Design review of a minibinder against a bacterial acyltransferase

A tryptophan on a β-strand was the landmark of this site on a bacterial acyltransferase, in a surface that combined hydrophobic strand residues with loops and short helices. The starting design was a 64-residue helical minibinder. All complexes described here were modeled, so both the structures and the binding outcomes are predictions rather than measurements.

Target sequence: MKNFIVSIFGILFFRWAYPGFDYHNVPFRLVMKCFLAQKILRINSHVPWPVHWTSEVKGIENIQRGPESPGLSVGCYIDGRNGIIIEDNVWLGPKISIISMNHNLLDYNAYVKANPIRIGRDSLISANCIILAGVELGPHTVVAAGAVVTKSFLEGNQLIGGNPAGVIKKLDFYNENLDQLV

Starting binder: GEPKMTLEEFKKKAKEMIGIDATEKQYKHFLYFLKILYGENPSPEQVEQFAYEFLSQPPNFKKQ

Structure prediction before any mutation:
Amino acid sequence: MKNFIVSIFGILFFRWAYPGFDYHNVPFRLVMKCFLAQKILRINSHVPWPVHWTSEVKGIENIQRGPESPGLSVGCYIDGRNGIIIEDNVWLGPKISIISMNHNLLDYNAYVKANPIRIGRDSLISANCIILAGVELGPHTVVAAGAVVTKSFLEGNQLIGGNPAGVIKKLDFYNENLDQLV
Amino acid sequence: GEPKMTLEEFKKKAKEMIGIDATEKQYKHFLYFLKILYGENPSPEQVEQFAYEFLSQPPNFKKQ
Repeated sequence: MKNFIVSIFGILFFRWAYPGFDYHNVPFRLVMKCFLAQKILRINSHVPWPVHWTSEVKGIENIQRGPESPGLSVGCYIDGRNGIIIEDNVWLGPKISIISMNHNLLDYNAYVKANPIRIGRDSLISANCIILAGVELGPHTVVAAGAVVTKSFLEGNQLIGGNPAGVIKKLDFYNENLDQLV
Repeated sequence: GEPKMTLEEFKKKAKEMIGIDATEKQYKHFLYFLKILYGENPSPEQVEQFAYEFLSQPPNFKKQ
């Protein structure tokens, strides 16, 4: 009873604090820390979803995040200025960089236009990964920790890793039975 | 085989780290990706570190 009432008030509070944020299974302590940083201390206050005070998020209007909160984890750099598309059931680890914008190599004051970064459904981006401009990852792409992804991997059902990232092994199709658990 | 971290251990870590009551669905996904990344016999250190990384941004189960 008490936990049910607290959960209801928590949902109403976070819906007020972060309009449009999905509060199903909300990690209260984490979101409260983000609230204090963003709303009280005005760190990352331009971002309408919870982000860690050490993270940086740009181009928020070009980020199609679904229910995900890019930058919620510690130390992320999320540059959405050329677009970032995060499909369903994507897992974003700590200290990742998703960088949709590159400088022109012949003129450092100019940027290269690129396609939006796309992270396919059922993918995992492990800790300390870097995803560069124009990269598209197919469904069920697991990116090993510390990888630097410089090109697209459209096939899906793959473990990729390294710097520059390459295919480590092929995976079976994503296990749909994991999504049937209540 | 036998899980390298039990459901109870995973729930405890989730509660301590991010203040949630982790679901069995979250636990099964943790084991799923752990096996993909580290194979059948991850070291205890790999299991602990990956649990930390996995729980740093909890999964959203809104869409199935």

The tryptophan, target Trp91, met binder His29 and Phe33 from helix 2, Phe54 from helix 3, and Pro59 and Phe61 from the C-terminal loop. Helix 2 also reached target Val142, Tyr174 and Leu178, while the binder's loop ran past target Pro27, Pro67 and Ser69. Each variant was made from the incumbent, the best design up to that point, and compared with it. All swaps refer to the binder.

1. With G19Q/I36W/E53M, the modeled complex seemed far more loosely bound than the starting design. Binder Ile36 had nestled against target Val142, Leu159 and Leu171, Glu53 had rested on target Pro94 and Ala127, and loop residue Gly19 had only grazed target Arg29. The variant could not be placed reliably. Tryptophan may have been too bulky for the space around Ile36, but the three swaps could not be judged separately.

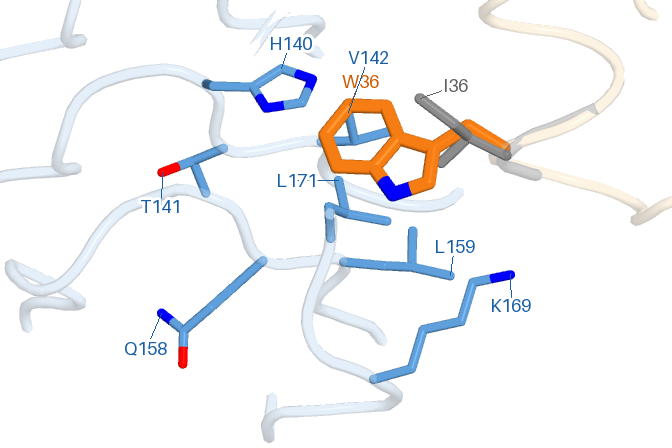
I36W laid onto the earlier design's pose, with the old side chain in gray, the new one in orange, and target residues including Val142, Leu159 and Leu171 in blue. Only one of the repeated predictions is pictured each time, with dashes for its possible hydrogen bonds; a bond that most other predictions lack is treated as absent in the text.

2. Following F33Y/Q46E/Q57K, the complex showed severely impaired predicted binding. Binder Phe33 had lain against target Trp91, Leu124 and Val142, and Gln57 had hydrogen-bonded to the backbone of target Ser69 beside Leu72 and Leu92. Binder Gln46, in helix 3, had made no lasting contact. No dependable arrangement emerged for the variant. Burying a hydroxyl or a charge among nonpolar side chains is costly, so either F33Y or Q57K could have contributed.

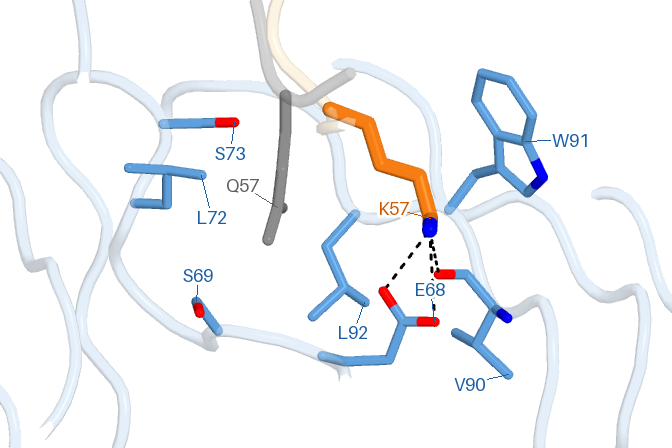
Q57K with target Ser69, Leu72, Trp91 and Leu92.

3. For the K25G variant, binding was expected to be weaker than the incumbent's. Binder Lys25, in helix 2, had no steady partner, and glycine there only brushed target Leu178 and Leu181. Farther off, binder Phe61 gained contact with target Asn25 and binder Lys62 left target Asp22. These contacts explained little, though glycine's flexibility may have destabilized the helix.

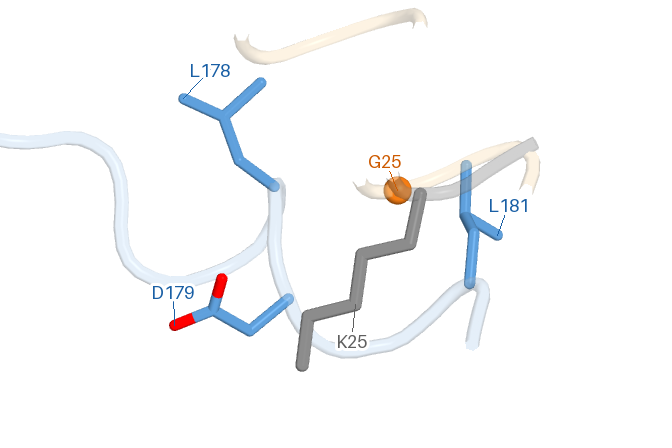
K25G with target Leu178, Asp179 and Leu181.

4. By the model's reckoning, H29L/Q57L/N60I was a much weaker binder than the incumbent. Binder His29 had hydrogen-bonded to target Tyr174, and Gln57 to the backbone of target Ser69, while Asn60 had touched target Pro67. Leucine side chains can form neither bond, a plausible cause of the loss. With the variant's position unresolved, however, no single swap could be blamed.

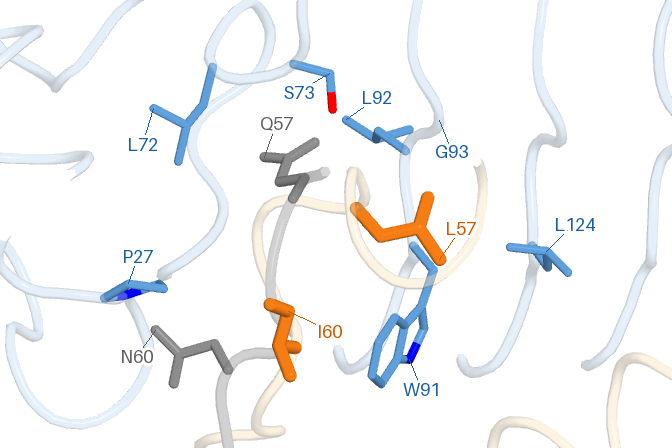
Q57L/N60I with target Pro27, Leu72, Trp91 and Leu92.

5. Variant H29D behaved as an improved binder in the prediction and became the incumbent. Binder Asp29 kept the contact with target Trp91 and the hydrogen bond to Tyr174, and now leaned on Tyr174 in place of Leu178. Binder Lys25 gained its own hydrogen bond to that tyrosine, Tyr32 settled against target His140, and Ile18 formed a backbone hydrogen bond with target Phe28. A carboxylate is a good acceptor for a tyrosine hydroxyl, and this one may also have oriented Lys25, one helical turn away.

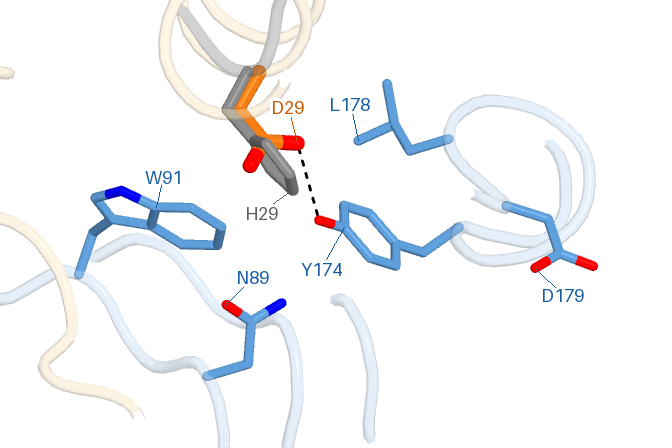
H29D with target Trp91, Tyr174 and Leu178.

6. Under Q57N, the computed affinity moved upward, and the swap joined H29D in the incumbent. Like glutamine, binder Asn57 hydrogen-bonded to the backbone of target Ser69 and lay against Leu72 and Leu92, although contact with Ser73 lapsed. No new contact accounted for the gain. The shorter amide may have made the same bond while giving up less freedom of motion.

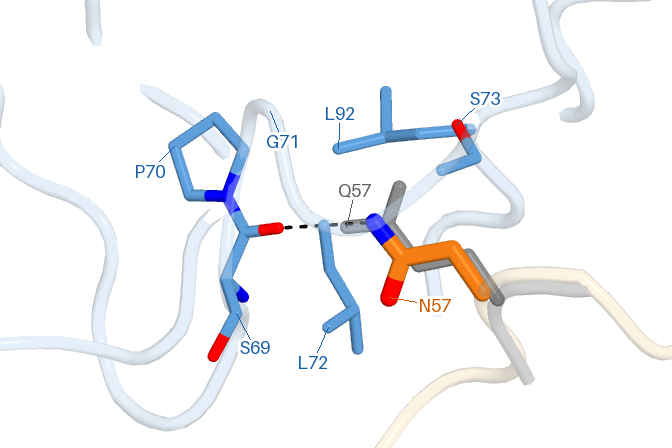
Q57N with target Ser69, Leu72, Ser73 and Leu92.

7. With E40D, the modeled complex seemed about as tightly bound as before, and the swap was not kept. Neither acid at this binder loop position engaged the target steadily, which fitted the neutral result. A backbone hydrogen bond from binder Glu16 to target Arg29 disappeared at no evident cost.

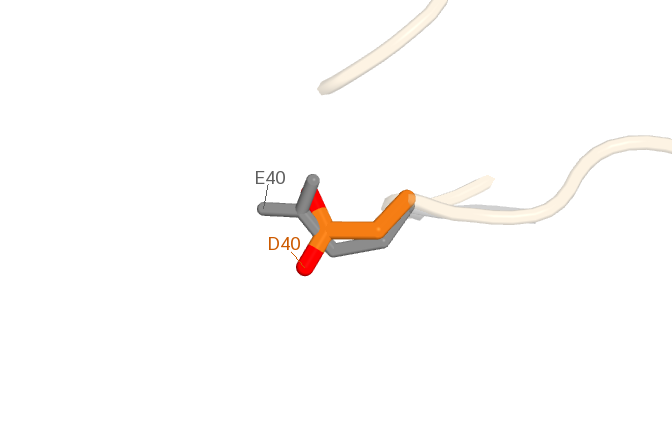
E40D, with no target residue near enough to be drawn.

8. Following D29M/L37F/E53M, predicted binding was greatly impaired, and the binder found no convincing position. Binder Asp29 had been bonded to target Tyr174, Leu37 had fitted against target Val142 and Ala144, and Glu53 had covered target Pro94 and Ala127. Losing the hydrogen bond or crowding the strands with a phenyl ring might each have hurt, but this variant did not distinguish among the swaps.

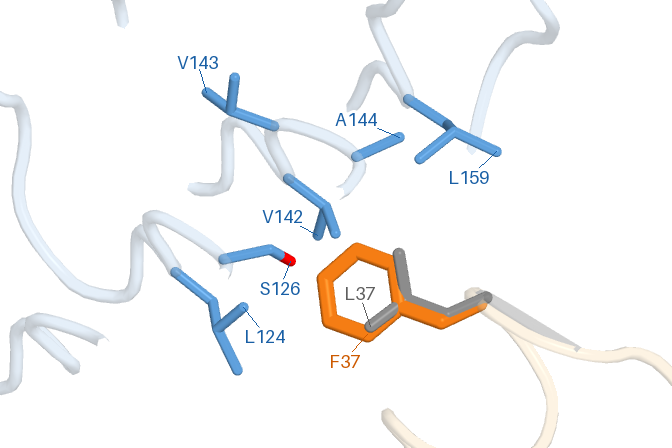
L37F laid onto the earlier design's pose, with target Leu124, Val142 and Ala144.

9. For K25Y/F33W/F54S, binding was expected to be far weaker than the incumbent's. Binder Phe33 and Phe54 had both touched target Trp91, while Lys25 had bonded to target Tyr174 and lain along Glu176. The variant gave no trustworthy complex to inspect. Enlarging one ring and removing the other may have spoiled the fit around Trp91, and replacing the lysine may have added to the damage.

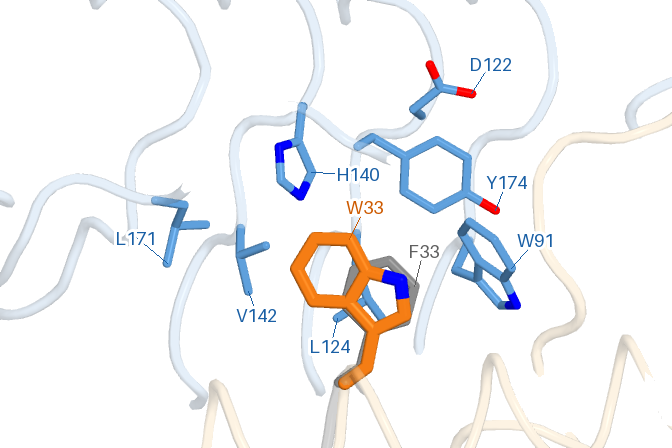
F33W laid onto the earlier design's pose, with target Trp91, Leu124 and Val142.

10. By the model's reckoning, K13L/Y52H/K62L was a stronger binder than the incumbent, and all three swaps were carried forward. Binder Lys62 had only skimmed target His24, whereas Leu62 sat against target Phe21 and Pro27, suitable partners for a nonpolar side chain. Binder position 13 in helix 1 had no regular contact before or after, and His52 in helix 3 gave up tyrosine's faint touch on target Val74 and Pro94. Binder Phe61 gained target Leu30 and Leu72, and Lys63 took over from Asn60 at target Pro67, while binder Glu16 and Ile20 lost target Arg29 and Pro27, respectively. The contacts pointed toward Leu62, although this variant did not isolate it.

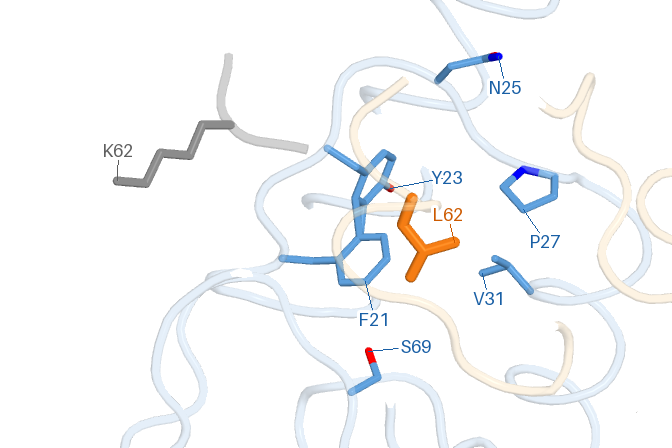
K62L, with the old binder laid onto the new pose, beside target Phe21, Tyr23 and Pro27.

11. Variant I18Y/K25Y/N60R behaved as a compromised binder in the prediction and was dropped. Binder Tyr25 touched target Leu178 but lacked lysine's bond to Tyr174. Binder Tyr18 traded contact with target Leu30 for a backbone bond with Phe28, and Arg60 kept a backbone bond to target Glu68 while reaching Asp22 and Pro67. Other contacts appeared, including hydrogen bonds to target Asn25, yet binder Phe61 left target Leu30 and Leu72, and Leu62 left target Pro27. The additions apparently did not make up for what was lost.

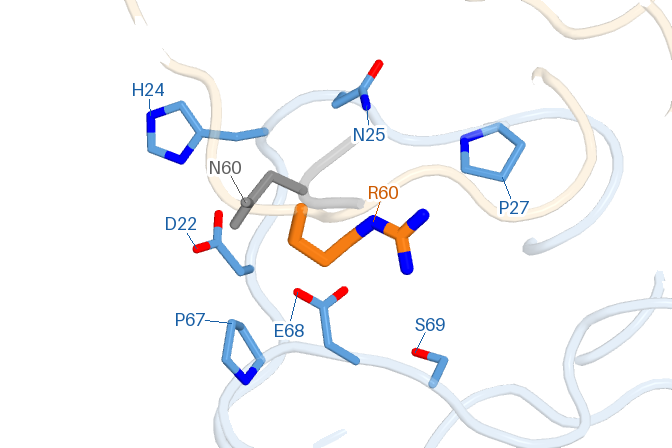
N60R with target Asp22, Pro67 and Glu68.

12. Under S56Y/N57F/P59Y, the computed affinity fell sharply, with no well-defined binding mode. Binder Ser56, at the end of helix 3, had lightly touched the target around Gly93. Binder Asn57 had held the backbone of target Ser69, and Pro59 had rested on target Asn89, Val90 and Trp91. This stretch probably lay too close to the target to take three aromatic rings, and it also lost an amide and proline's rigidity.

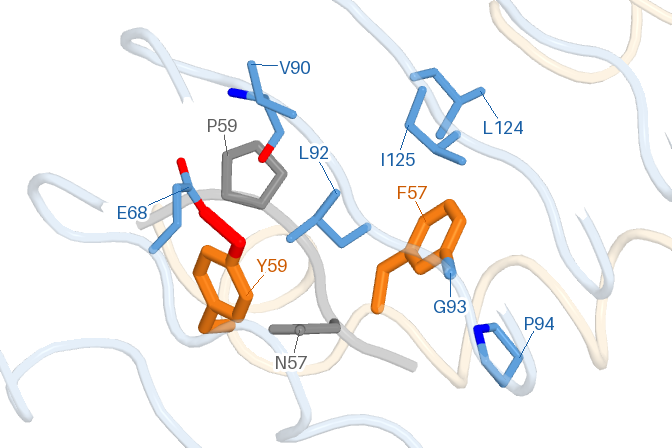
N57F/P59Y with target Glu68, Val90, Leu92 and Pro94.

13. With K15Q/N57W/K63D, the modeled complex seemed much more loosely bound, and its geometry was uncertain. Binder Lys15 in helix 1 had no stable contact, but Lys63 had formed a salt bridge with target Asp22, which an aspartate would tend to repel. N57W also removed the amide that bonded to target Ser69. Either change could have accounted for the loss.

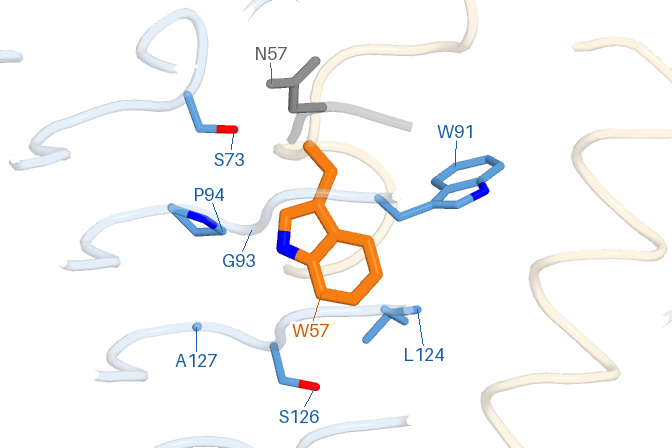
N57W with target Ser73, Trp91, Gly93 and Pro94.

14. Following D29Y, the complex showed heavily impaired predicted binding. Binder Tyr29 still touched target Trp91, Tyr174 and Leu178 and still hydrogen-bonded to Tyr174, so its own contacts did not explain the drop. Elsewhere, binder Ile20 regained target Pro27, but Lys25 lost its bond to target Tyr174 and Phe61 lost target Leu30 and Leu72. The larger, neutral side chain may have disturbed the interactions around it.

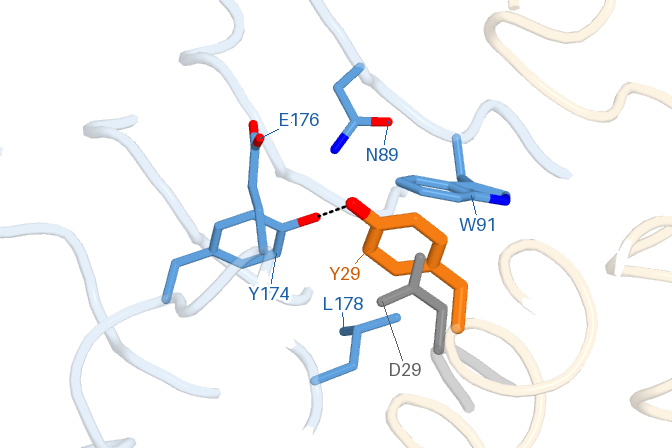
D29Y with target Trp91, Tyr174, Glu176 and Leu178.

15. For D29M, binding was expected to be much weaker than the incumbent's. Binder Met29 stayed against target Tyr174 and Leu178 but lost both Trp91 and the hydrogen bond, and the binder shifted. Its Lys25 released target Tyr174, its Tyr32 no longer leaned on target His140, and its Asn57 switched from the backbone of target Ser69 to that of Leu92. This swap alone therefore sufficed for a large loss, although that did not clear its companions in variant 8.

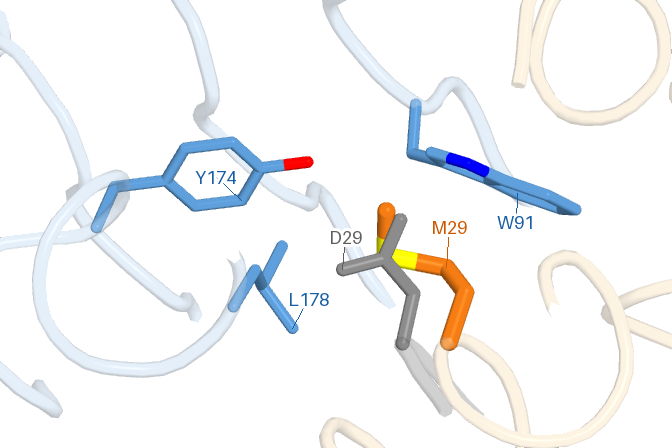
D29M with target Trp91, Tyr174 and Leu178.

16. By the model's reckoning, D29R was a far weaker binder than the incumbent. The new arginine touched target Trp91 and Leu178 and hydrogen-bonded to Tyr174. Binder Glu16 and Ile20 recovered their earlier contacts, but Lys25 and Phe61 lost the same ones as under D29Y. A bond to Tyr174 was evidently not enough. Across this position, the results suggested that aspartate's small size, its negative charge or both set it apart.

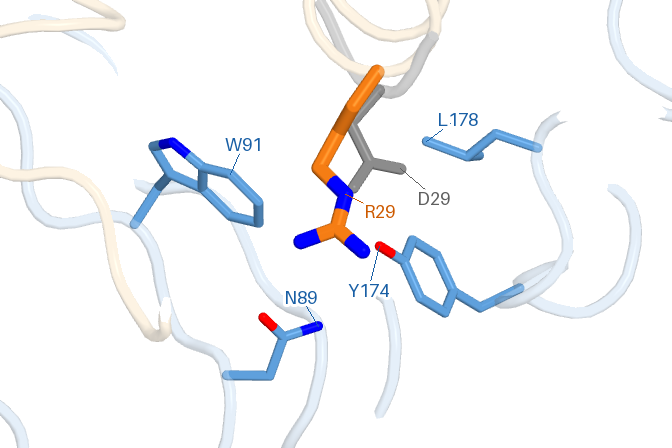
D29R with target Asn89, Trp91, Tyr174 and Leu178.

17. Variant L62K behaved as a poorer binder in the prediction, so leucine stayed. The restored lysine made no lasting contact where Leu62 had met target Phe21 and Pro27. Binder Phe61 lost target Leu30 and Leu72, and Asn60 replaced Lys63 at target Pro67, undoing much of the rearrangement in variant 10. Because Leu13 and His52 remained, this reversal isolated a contribution from Leu62, probably as a hydrophobic anchor for the loop.

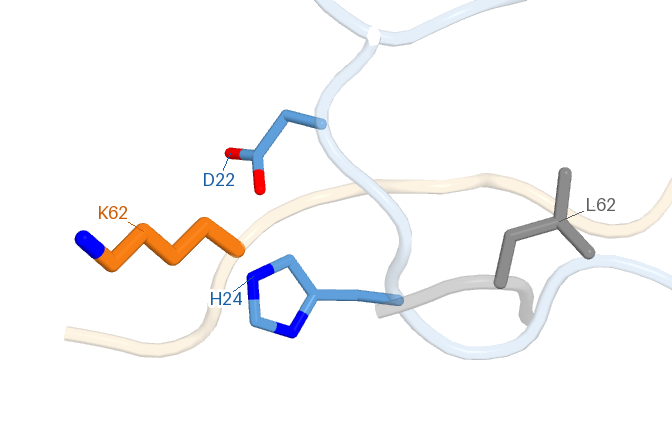
L62K, with the old binder laid onto the new pose, beside target Asp22 and His24.

The best design overall was variant 10, carrying K13L/H29D/Y52H/Q57N/K62L. It was predicted to bind far better than the starting design, and its interface was modeled with confidence.

Final binder: GEPKMTLEEFKKLAKEMIGIDATEKQYKDFLYFLKILYGENPSPEQVEQFAHEFLSNPPNFLKQ

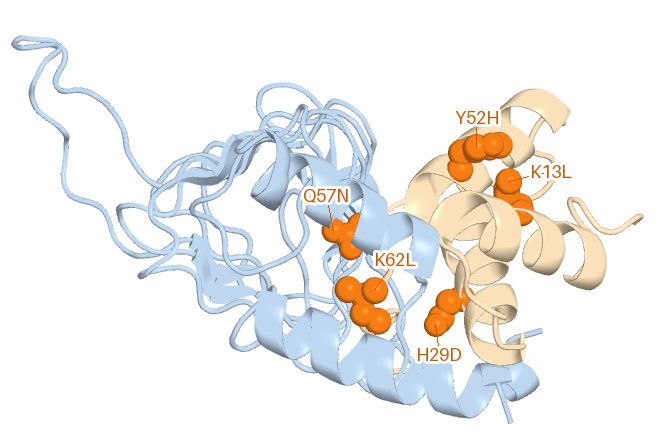
The whole final complex, with the target in pale blue, the binder in pale orange and the side chains that differ from the start as orange spheres.

The predictions favored a hydrophobic core with short polar side chains beside it. Binder Phe33, Phe54 and Pro59 gathered around target Trp91, while Ile36 and Leu37 covered target Val142 and its neighbors. Every variant that altered these residues fared much worse, although always with other swaps present, so added bulk there was a risk rather than an isolated cause. At the rim, binder Tyr32 hydrogen-bonded to target His140, and binder Lys28 and Lys63 formed salt bridges with target Asp179 and Asp22, respectively.

The clearest predicted preferences came from single swaps. They were aspartate at binder position 29 for target Tyr174, lysine over glycine nearby at 25, asparagine at 57 for the backbone of target Ser69, and leucine at 62 for target Phe21 and Pro27. The modeled results argued against long or aromatic side chains at 29 and lysine at 62 and, less directly, against aromatic, aliphatic or positively charged replacements at 57.